Scientist: The surface we want to cover on the bacterial transcription elongation protein SprT poses a mixed chemical problem. Greasy and aromatic patches lie beside histidines, charged side chains and exposed strand backbone, so a binder must cover the first without leaving the polar groups unsatisfied. Our binder is a nanobody, numbered sequentially along the chain.

Target, SprT: MSEITYKSKLYTVIREAYKHDQRVEDYLKFRVYYEKKSVRSFGATYTPENKTIRMLLNGTNYEDLLLSVLIHEATHHVQYVMEGKTDHSPNFRNIQKKLLFTAMNLKYINPFKLKAYYKYLSSYSEASKVIQMIEEYVKGKEQDCFFTGYIIPYDKNEIAKLKEAGYKYCKHGVRGLSNIWYKFSNIKEKPLYTSDACVILQD
Starting nanobody: DVQLVESGGGVVQPGGSLRLSCVASGYSIRAFDMGWYRQAPGKEREKVAHIDGFGNTDYADSAKGRFTISRDESKNTVYLQMNSLRPEDTAAYYCRAEEFFDIKSYWGQGTLVTVSS

This is the structural model for those sequences.
């Protein structure tokens, strides 16, 4: 993912999250300065005096993690516009959650992939707070939509059963899964199959 | 608060080996980009080796092939194995932890390595 794409996604997240807020244009008034590193480390920081996010970027494929780090720094900017502070107060966490949920709604961040990254890093206090936000997001979606997925061998009769029950086929991309029959529902469904040839995935 | 304590420095002959240790307290070393830096008398502090939270490593050119950074998560410790030591490796060696967020760094007090006959 290019530097331009990260900046564009970050601005889109903020604009969408605060589209009805009178100060949204002020929330967008910051710069992103990129610094290349030969080391695989990455990170970002916000400097309120010049309203600049400095981004340390390498060639890593940790894109969801990096965007979540940029959201952390953009949260400092939004907080600074709102109240003139750059701390990790409850208001900071409320702003961070709003931006993170917006990024997940826009499909810029996969919540399961991001949770896996932060679980790997889980002893750090920032990681635990982000994991908690992801769990809250997923639980909220469970009230609106539960995921059930089936990976089955080709069988005309079993596929017909899934189609009748409202399942859709996805070759790529649903929750990072491939070759899956899936459904989102407003209740957690009892699985349709007990076949040994069927792999059933639920949240 | 994060604390880093280095050990394993000492006096060694050219061609010898040392293993430096950095014990972290306060939280897991997986939460950081961990590194070893060194500073010789009258010189700037320079990077020697890094290991990120996912286990990927990188080395300064002067260290490649001779030094190995590693970690033991069960002991919350980062190591620098230094082989084929040369007089120019003489320096104070510092452990560094760097956060992903807000790019805050934590440094140990250092451990002295002297390579001389």
């Amino acid at each position: 993912m290019s530097e331009i794409t990260y900046k564009s996604k970050l601005y889109t997240v903020i604009r969408e999250a605060y589209k009805h807020d009178q100060r949204v244009e002020d929330y967008l008034k910051f710069r992103v300065y990129y610094e290349k590193k030969s080391v695989r480390s990455f990170g970002a920081t916000y400097t309120p005096e010049n309203k600049t996010i400095r981004m340390l970027l390498n060639g890593t494929n940790y894109e969801d993690l990096l965007l979540s780090v940029l959201i952390h720094e953009a949260t400092h900017h939004v907080q600074y516009v709102m109240e003139g502070k750059t701390d990790h107060s409850p208001n900071f966490r409320n702003i961070q959650k709003k931006l993170l949920f917006t990024a997940m709604n826009l499909k810029y961040i996969n919540p399961f992939k991001l949770k896996a990254y932060y679980k790997y890093l889980s002893s750090y206090s920032e990681a635990s707070k982000v994991i908690q936000m992801i769990e809250e997001y997923v639980k909220g979606k469970e009230q609106d939509c539960f995921f059930t997925g089936y990976i089955i061998p080709y069988d005309k009769n079993e596929i017909a059963k899934l189609k009748e029950a409202g399942y859709k086929y996805c070759k790529h991309g649903v929750r990072g899964l491939s070759n899956i029959w899936y459904k989102f529902s407003n209740i957690k469904e009892k699985p349709l199959y007990t076949s040994d040839a069927c792999v059933i995935l639920q949240d | 608060d994060v604390q880093l304590v280095e050990s394993g420095g000492g006096v060694v002959q050219p061609g010898g080996s040392l293993r430096l240790s950095c014990v972290a307290s306060g939280y897991s070393i997986r939460a950081f980009d961990m590194g070893w830096y060194r500073q010789a008398p009258g010189k700037e502090r320079e990077k020697v080796a890094h290991i990120d939270g996912f286990g990927n490593t990188d080395y300064a050119d002067s260290a490649k092939g001779r030094f190995t950074i590693s970690r033991d998560e069960s002991k919350n410790t980062v190591y620098l194995q230094m082989n084929s030591l040369r007089p120019e490796d003489t320096a104070a060696y510092y452990c560094r932890a760097e956060e992903f967020f807000d790019i805050k760094s934590y440094w140990g007090q250092g451990t002295l390595v002297t390579v001389s006959s």

Colleague: One caution first: the structures and rankings alike come from a structure prediction model, and no experiment has tested them. The starting design has no settled predicted placement, so its contacts can't be read yet. It is the first parent sequence.

Scientist: Let's begin in CDR3, with histidine in place of Phe101. That trades a greasy ring for a smaller, polar one. How does this candidate do?

Colleague: It underperforms the parent sequence in silico, so Phe101 stays. The candidate's placement is just as unsettled, and no contact explains the drop.

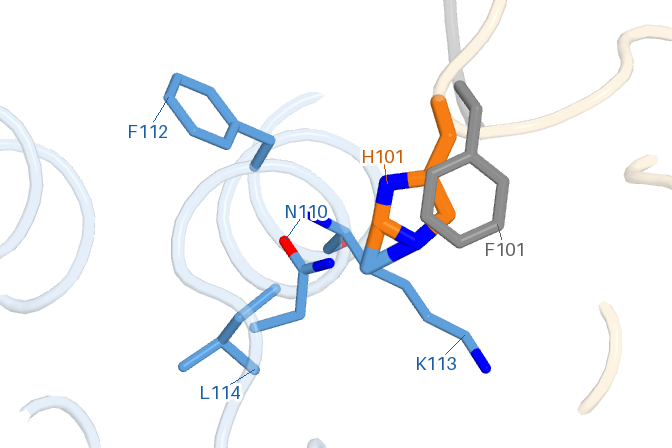
Histidine in place of Phe101 (old side chain gray, new one orange, target residues blue), near the target's Asn110, Phe112, Lys113 and Leu114, with the parent laid onto the candidate's pose. Here and below, any dashes link polar atoms that lie close in one sampled model; some don't hold up in repeat predictions, and the text doesn't count them.

Scientist: In CDR1, what about leucine in place of Ala31? It is a bigger greasy side chain, though we can't say what Ala31 touches.

Colleague: That is a poorer predicted binder, and the alanine is kept. The pose is again too uncertain to give a reason.

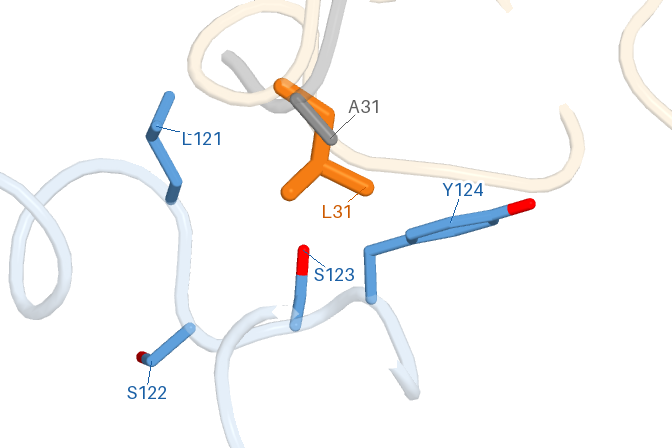
Leucine in place of Ala31, near the target's Leu121, Ser122, Ser123 and Tyr124.

Scientist: Back in CDR3, the next mutation is histidine in place of Asp102, which removes a negative charge. The old contacts are still unknown.

Colleague: The parent sequence outperforms it in silico and remains in place. Without a reliable pose on either side, the role of the charge stays open.

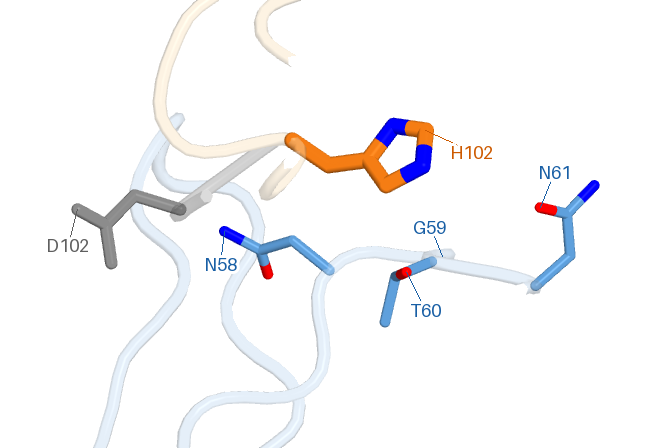
Histidine in place of Asp102, near the target's Asn58, Gly59, Thr60 and Asn61, with the parent laid onto the candidate's pose.

Scientist: CDR2 has a phenylalanine at position 54. Tyrosine in place of Phe54 keeps the ring and adds a hydroxyl. Does the model favor it?

Colleague: No, it ranks as a poorer predicted binder, and Phe54 stays. The contacts are unreadable here too, so the hydroxyl can't be blamed with confidence.

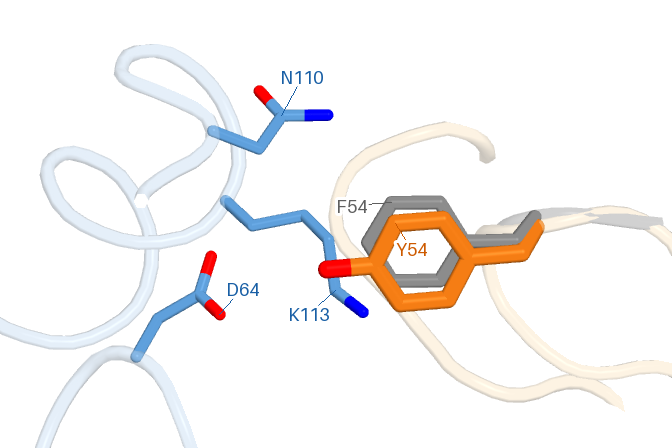
Tyrosine in place of Phe54, near the target's Asp64, Asn110 and Lys113, with the parent laid onto the candidate's pose.

Scientist: Now two mutations together: serine in place of Phe54 in CDR2, and lysine in place of Glu99 in CDR3. One loses a greasy ring, the other reverses a charge.

Colleague: The pair underperforms in silico, and neither is carried forward. Nothing separates their effects, and the placement remains unclear.

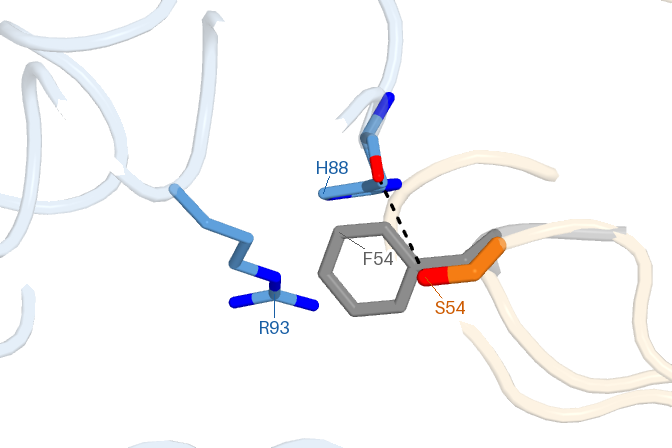
Serine in place of Phe54, near the target's His88 and Arg93, with the parent laid onto the candidate's pose.

Scientist: Another pair, both in CDR3: leucine in place of Phe101 and methionine in place of Ile103. All four side chains are greasy, so this mostly tests shape. What happens?

Colleague: This candidate outperforms the parent sequence in silico and replaces it, with both mutations. Contacts can now be read. Leu101 packs against the target's Val69, His72 and Glu126. Met103 lies against Gly43, Ala44, Thr45 and Leu56, and its backbone hydrogen-bonds with that of Ala44. Greasy side chains plausibly suit these patches, but the credit can't be divided between the two.

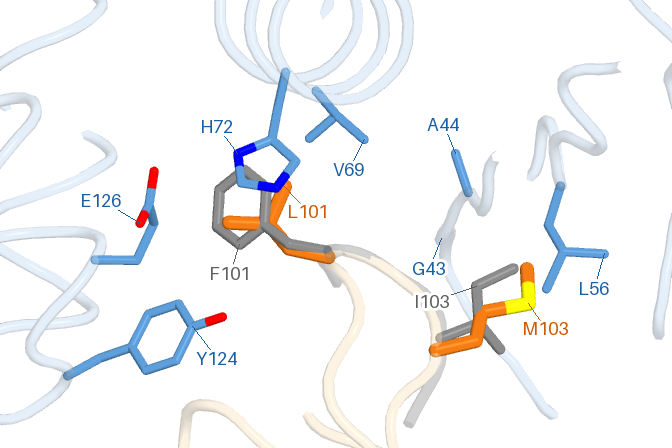
Leucine in place of Phe101 and methionine in place of Ile103, near the target's Gly43, Ala44, Leu56, Val69, His72, Tyr124 and Glu126.

Scientist: On this new parent, CDR1 offers leucine in place of Tyr27. The tyrosine packs against the target's Tyr124. Does the ring matter?

Colleague: The two rank about level, so the parent sequence stands. Leu27 makes no lasting contact with the target, and Met103 loses its backbone bond to Ala44, while the binder's Asp58 gains packing on Arg40. Perhaps the contact between the two rings contributes little to the prediction.

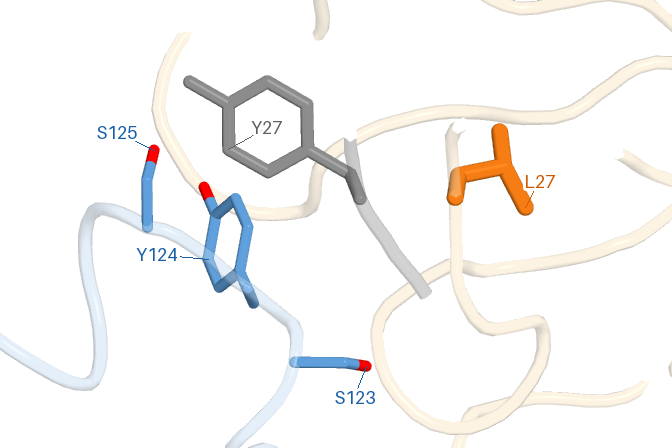
Leucine in place of Tyr27, near the target's Ser123, Tyr124 and Ser125.

Scientist: We can now see what Asp102 does in CDR3. It hydrogen-bonds to the target's His72, His76 and His88, and its backbone bonds to Ala44, Thr45 and Glu73. Its charge also sits close to Glu73, which is negative too. What does leucine in place of Asp102 do?

Colleague: It is a far poorer predicted binder, and Asp102 stays. The settled placement disappears, so there are no new contacts to compare. The likely reason is that leucine can't hydrogen-bond to the histidines through its side chain.

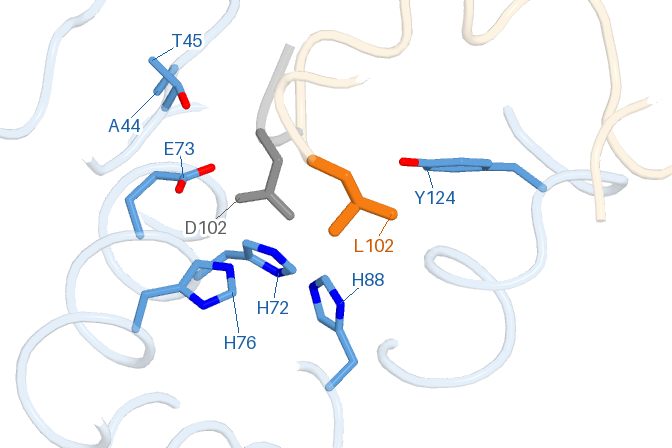
Leucine in place of Asp102, near the target's Ala44, Thr45, His72, Glu73, His76, His88 and Tyr124, with the candidate laid onto the parent's pose.

Scientist: Then asparagine in place of Asp102 is a finer test. It starts from the same contacts and keeps a similar size and some hydrogen-bonding ability, but drops the charge.

Colleague: It also underperforms by a wide margin in silico, and again the placement is lost. Asp102 is retained. Histidine, leucine and asparagine all lack the negative charge, so that charge probably matters beside the target's histidines, despite Glu73 nearby.

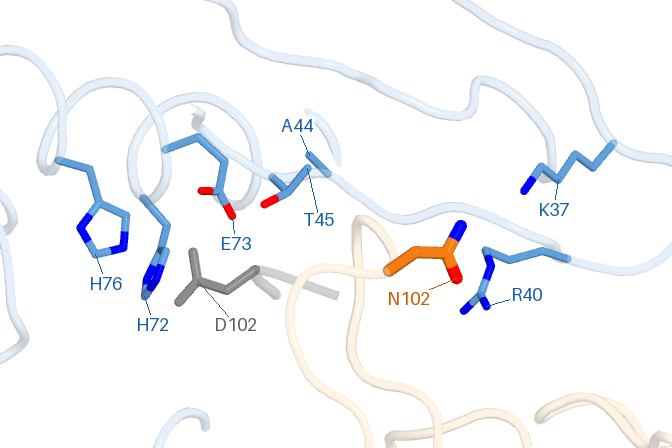
Asparagine in place of Asp102, near the target's Lys37, Arg40, Ala44, Thr45, His72, Glu73 and His76, with the candidate laid onto the parent's pose.

Scientist: In CDR2, Asp52 packs against the target's Val39. Would isoleucine in place of Asp52 make more of that greasy neighbor?

Colleague: It makes more contact but no real difference to the ranking, so Asp52 stays. Ile52 touches Val39, Arg40 and Ser41. Two of those three are polar, which may be why added greasy surface brings no predicted gain.

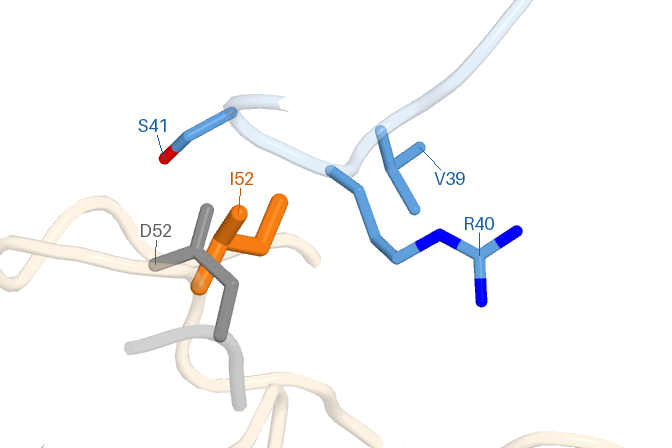
Isoleucine in place of Asp52, near the target's Val39, Arg40 and Ser41.

Scientist: Position 101 comes up again, this time with histidine in place of Leu101. The leucine packs on the target's Val69, His72 and Glu126. Does a polar ring work there now?

Colleague: Yes, it is a better predicted binder and becomes the parent sequence. His101 keeps those three contacts, and adds packing and a hydrogen bond to Tyr118. Elsewhere, the binder's Lys47 gains Val39 and Phe54 gains Leu65 and Tyr117, while Phe100 loses Val69. Histidine probably suits this mixed pocket because it can pack and hydrogen-bond at once. The same residue ranks below phenylalanine in the starting design, so its value seems to depend on the surrounding sequence.

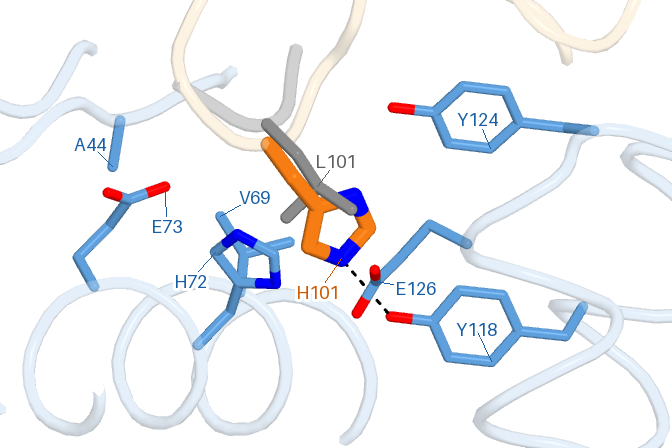
Histidine in place of Leu101, near the target's Ala44, Val69, His72, Glu73, Tyr118, Tyr124 and Glu126.

Scientist: Next is aspartate in place of Glu99, also in CDR3. Glu99 has no lasting contact with the target, and the charge is kept.

Colleague: Even so, it is a far poorer predicted binder, and its placement is no longer settled. Glu99 stays. The contacts don't account for this; a role within the nanobody itself is possible but not shown.

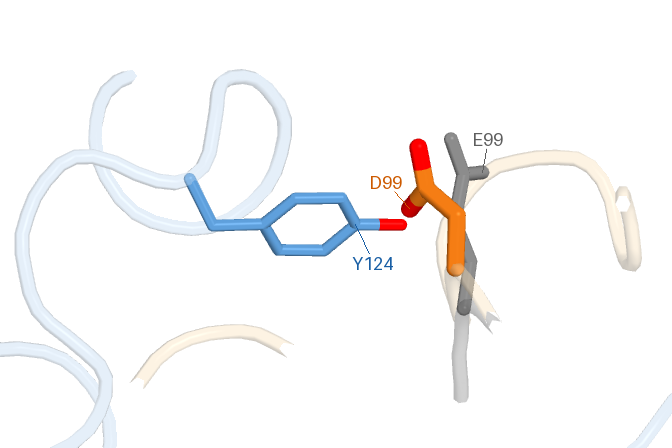
Aspartate in place of Glu99, near the target's Tyr124, with the candidate laid onto the parent's pose.

Scientist: Its neighbor Glu98 packs against the target's Arg40 and forms a salt bridge with it. Arginine in place of Glu98 would put two positive charges in the same area. What does the model say?

Colleague: It outperforms the parent sequence in silico and takes its place. The salt bridge goes, and the side chain of Arg98 instead hydrogen-bonds to Ser41 and to the backbone of Phe42. Arginine's length and several polar groups may suit this stretch, though the contacts don't show why that outweighs a salt bridge.

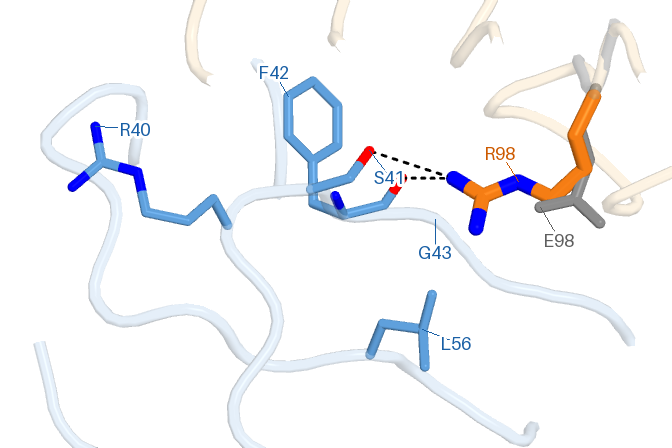
Arginine in place of Glu98, near the target's Arg40, Ser41, Phe42, Gly43 and Leu56.

Scientist: At position 31 in CDR1, the alanine packs on the target's Tyr124. What about glycine in place of Ala31, which removes the side chain altogether?

Colleague: That is a better predicted binder, so Gly31 joins the parent sequence. It only grazes Leu121 and Tyr124, but the backbone of the binder's Ser28 now hydrogen-bonds to Ser123, and Asp52 packs on Phe42. With leucine ranking below alanine earlier, the likely reading is that this spot prefers little bulk.

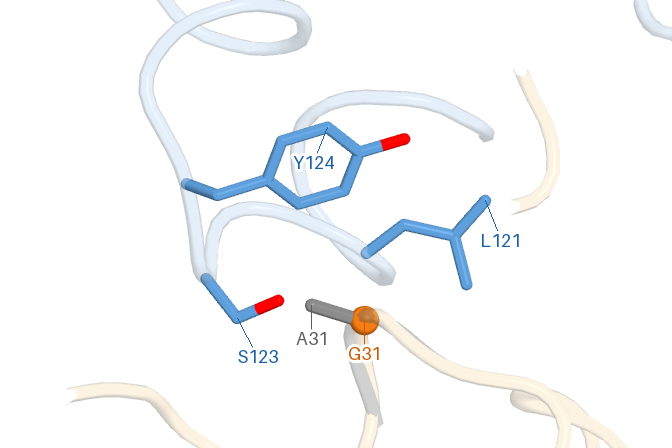
Glycine in place of Ala31, near the target's Leu121, Ser123 and Tyr124.

Scientist: Another pair: serine in place of Arg30 in CDR1, and tyrosine in place of Phe100 in CDR3. Arg30 packs on the target's Tyr120 and hydrogen-bonds to its backbone. Phe100 packs on Phe42 and Leu121, and shares a backbone hydrogen bond with Ala44.

Colleague: Together they underperform badly in silico, the placement is lost, and both old residues stay. Serine is too short to replace arginine's reach, and tyrosine adds a polar group among greasy neighbors. Either could be responsible.

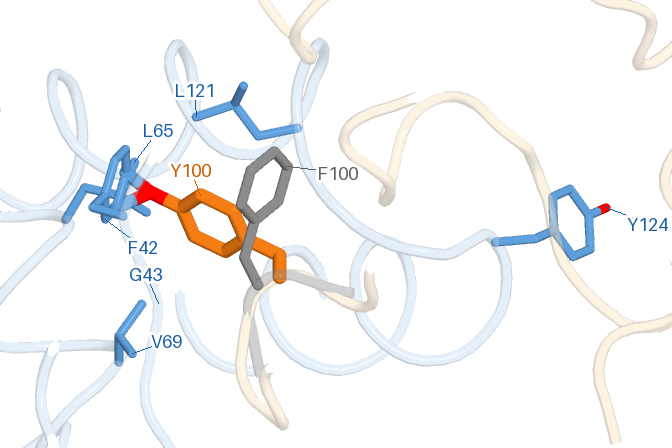
Tyrosine in place of Phe100, near the target's Phe42, Gly43, Leu65, Val69, Leu121 and Tyr124.

Scientist: Phe54 in CDR2 now packs against six target residues: Phe42, Tyr62, Leu65, Tyr117, Tyr120 and Leu121. Is leucine in place of Phe54 greasy enough?

Colleague: It is a far poorer predicted binder, so Phe54 stays. Leu54 keeps only Tyr62, Tyr120 and Leu121, and Asp52 loses Phe42. Leucine is smaller and has no ring, which probably leaves this aromatic pocket underfilled.

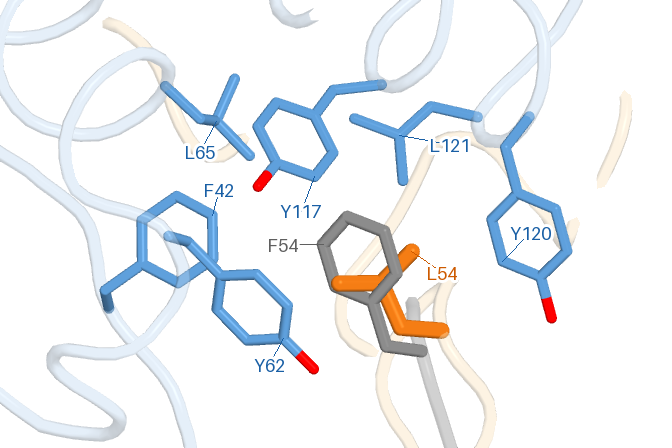
Leucine in place of Phe54, near the target's Phe42, Tyr62, Leu65, Tyr117, Tyr120 and Leu121.

Scientist: Which design stands as the overall best?

Colleague: The parent sequence carrying Gly31, Arg98, His101 and Met103. It far outperforms the starting design in silico, with moderate confidence in its predicted interface.

Best design: DVQLVESGGGVVQPGGSLRLSCVASGYSIRGFDMGWYRQAPGKEREKVAHIDGFGNTDYADSAKGRFTISRDESKNTVYLQMNSLRPEDTAAYYCRAREFHDMKSYWGQGTLVTVSS

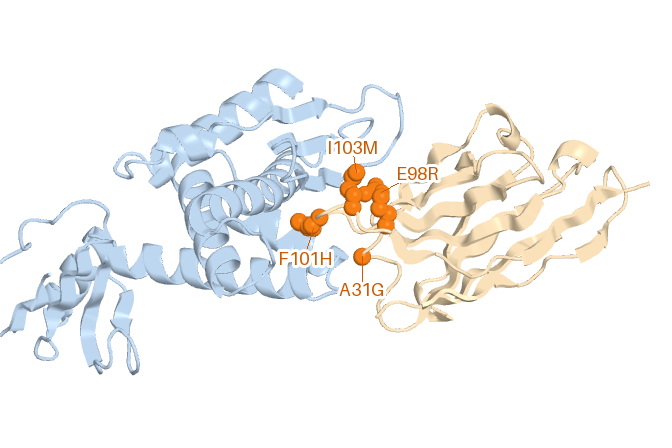
The whole complex, with the target pale blue, the nanobody pale orange, and the side chains that differ from the start as orange spheres.

Scientist: So what does this target want from a binder?

Colleague: The predictions favor a negative charge at 102, facing the target's three histidines; every neutral or histidine replacement ranks lower. They favor phenylalanine at 54, in the pocket lined by Phe42, Leu65 and the tyrosines, since tyrosine, leucine and serine all fall short, the last only tested in a pair. Position 31 wants to stay small. Position 98 does well with arginine reaching Ser41 and Phe42. Histidine suits 101 once methionine is at 103, where a greasy side chain lies along the Gly43 to Thr45 strand, though methionine's own share is never isolated.

Scientist: And what should be avoided?

Colleague: Changing Glu99, even conservatively, though the reason is unclear. Arg30 and Phe100 are best left alone too, but they are only tested together. Positions 27 and 52 look more tolerant, each on the strength of one substitution.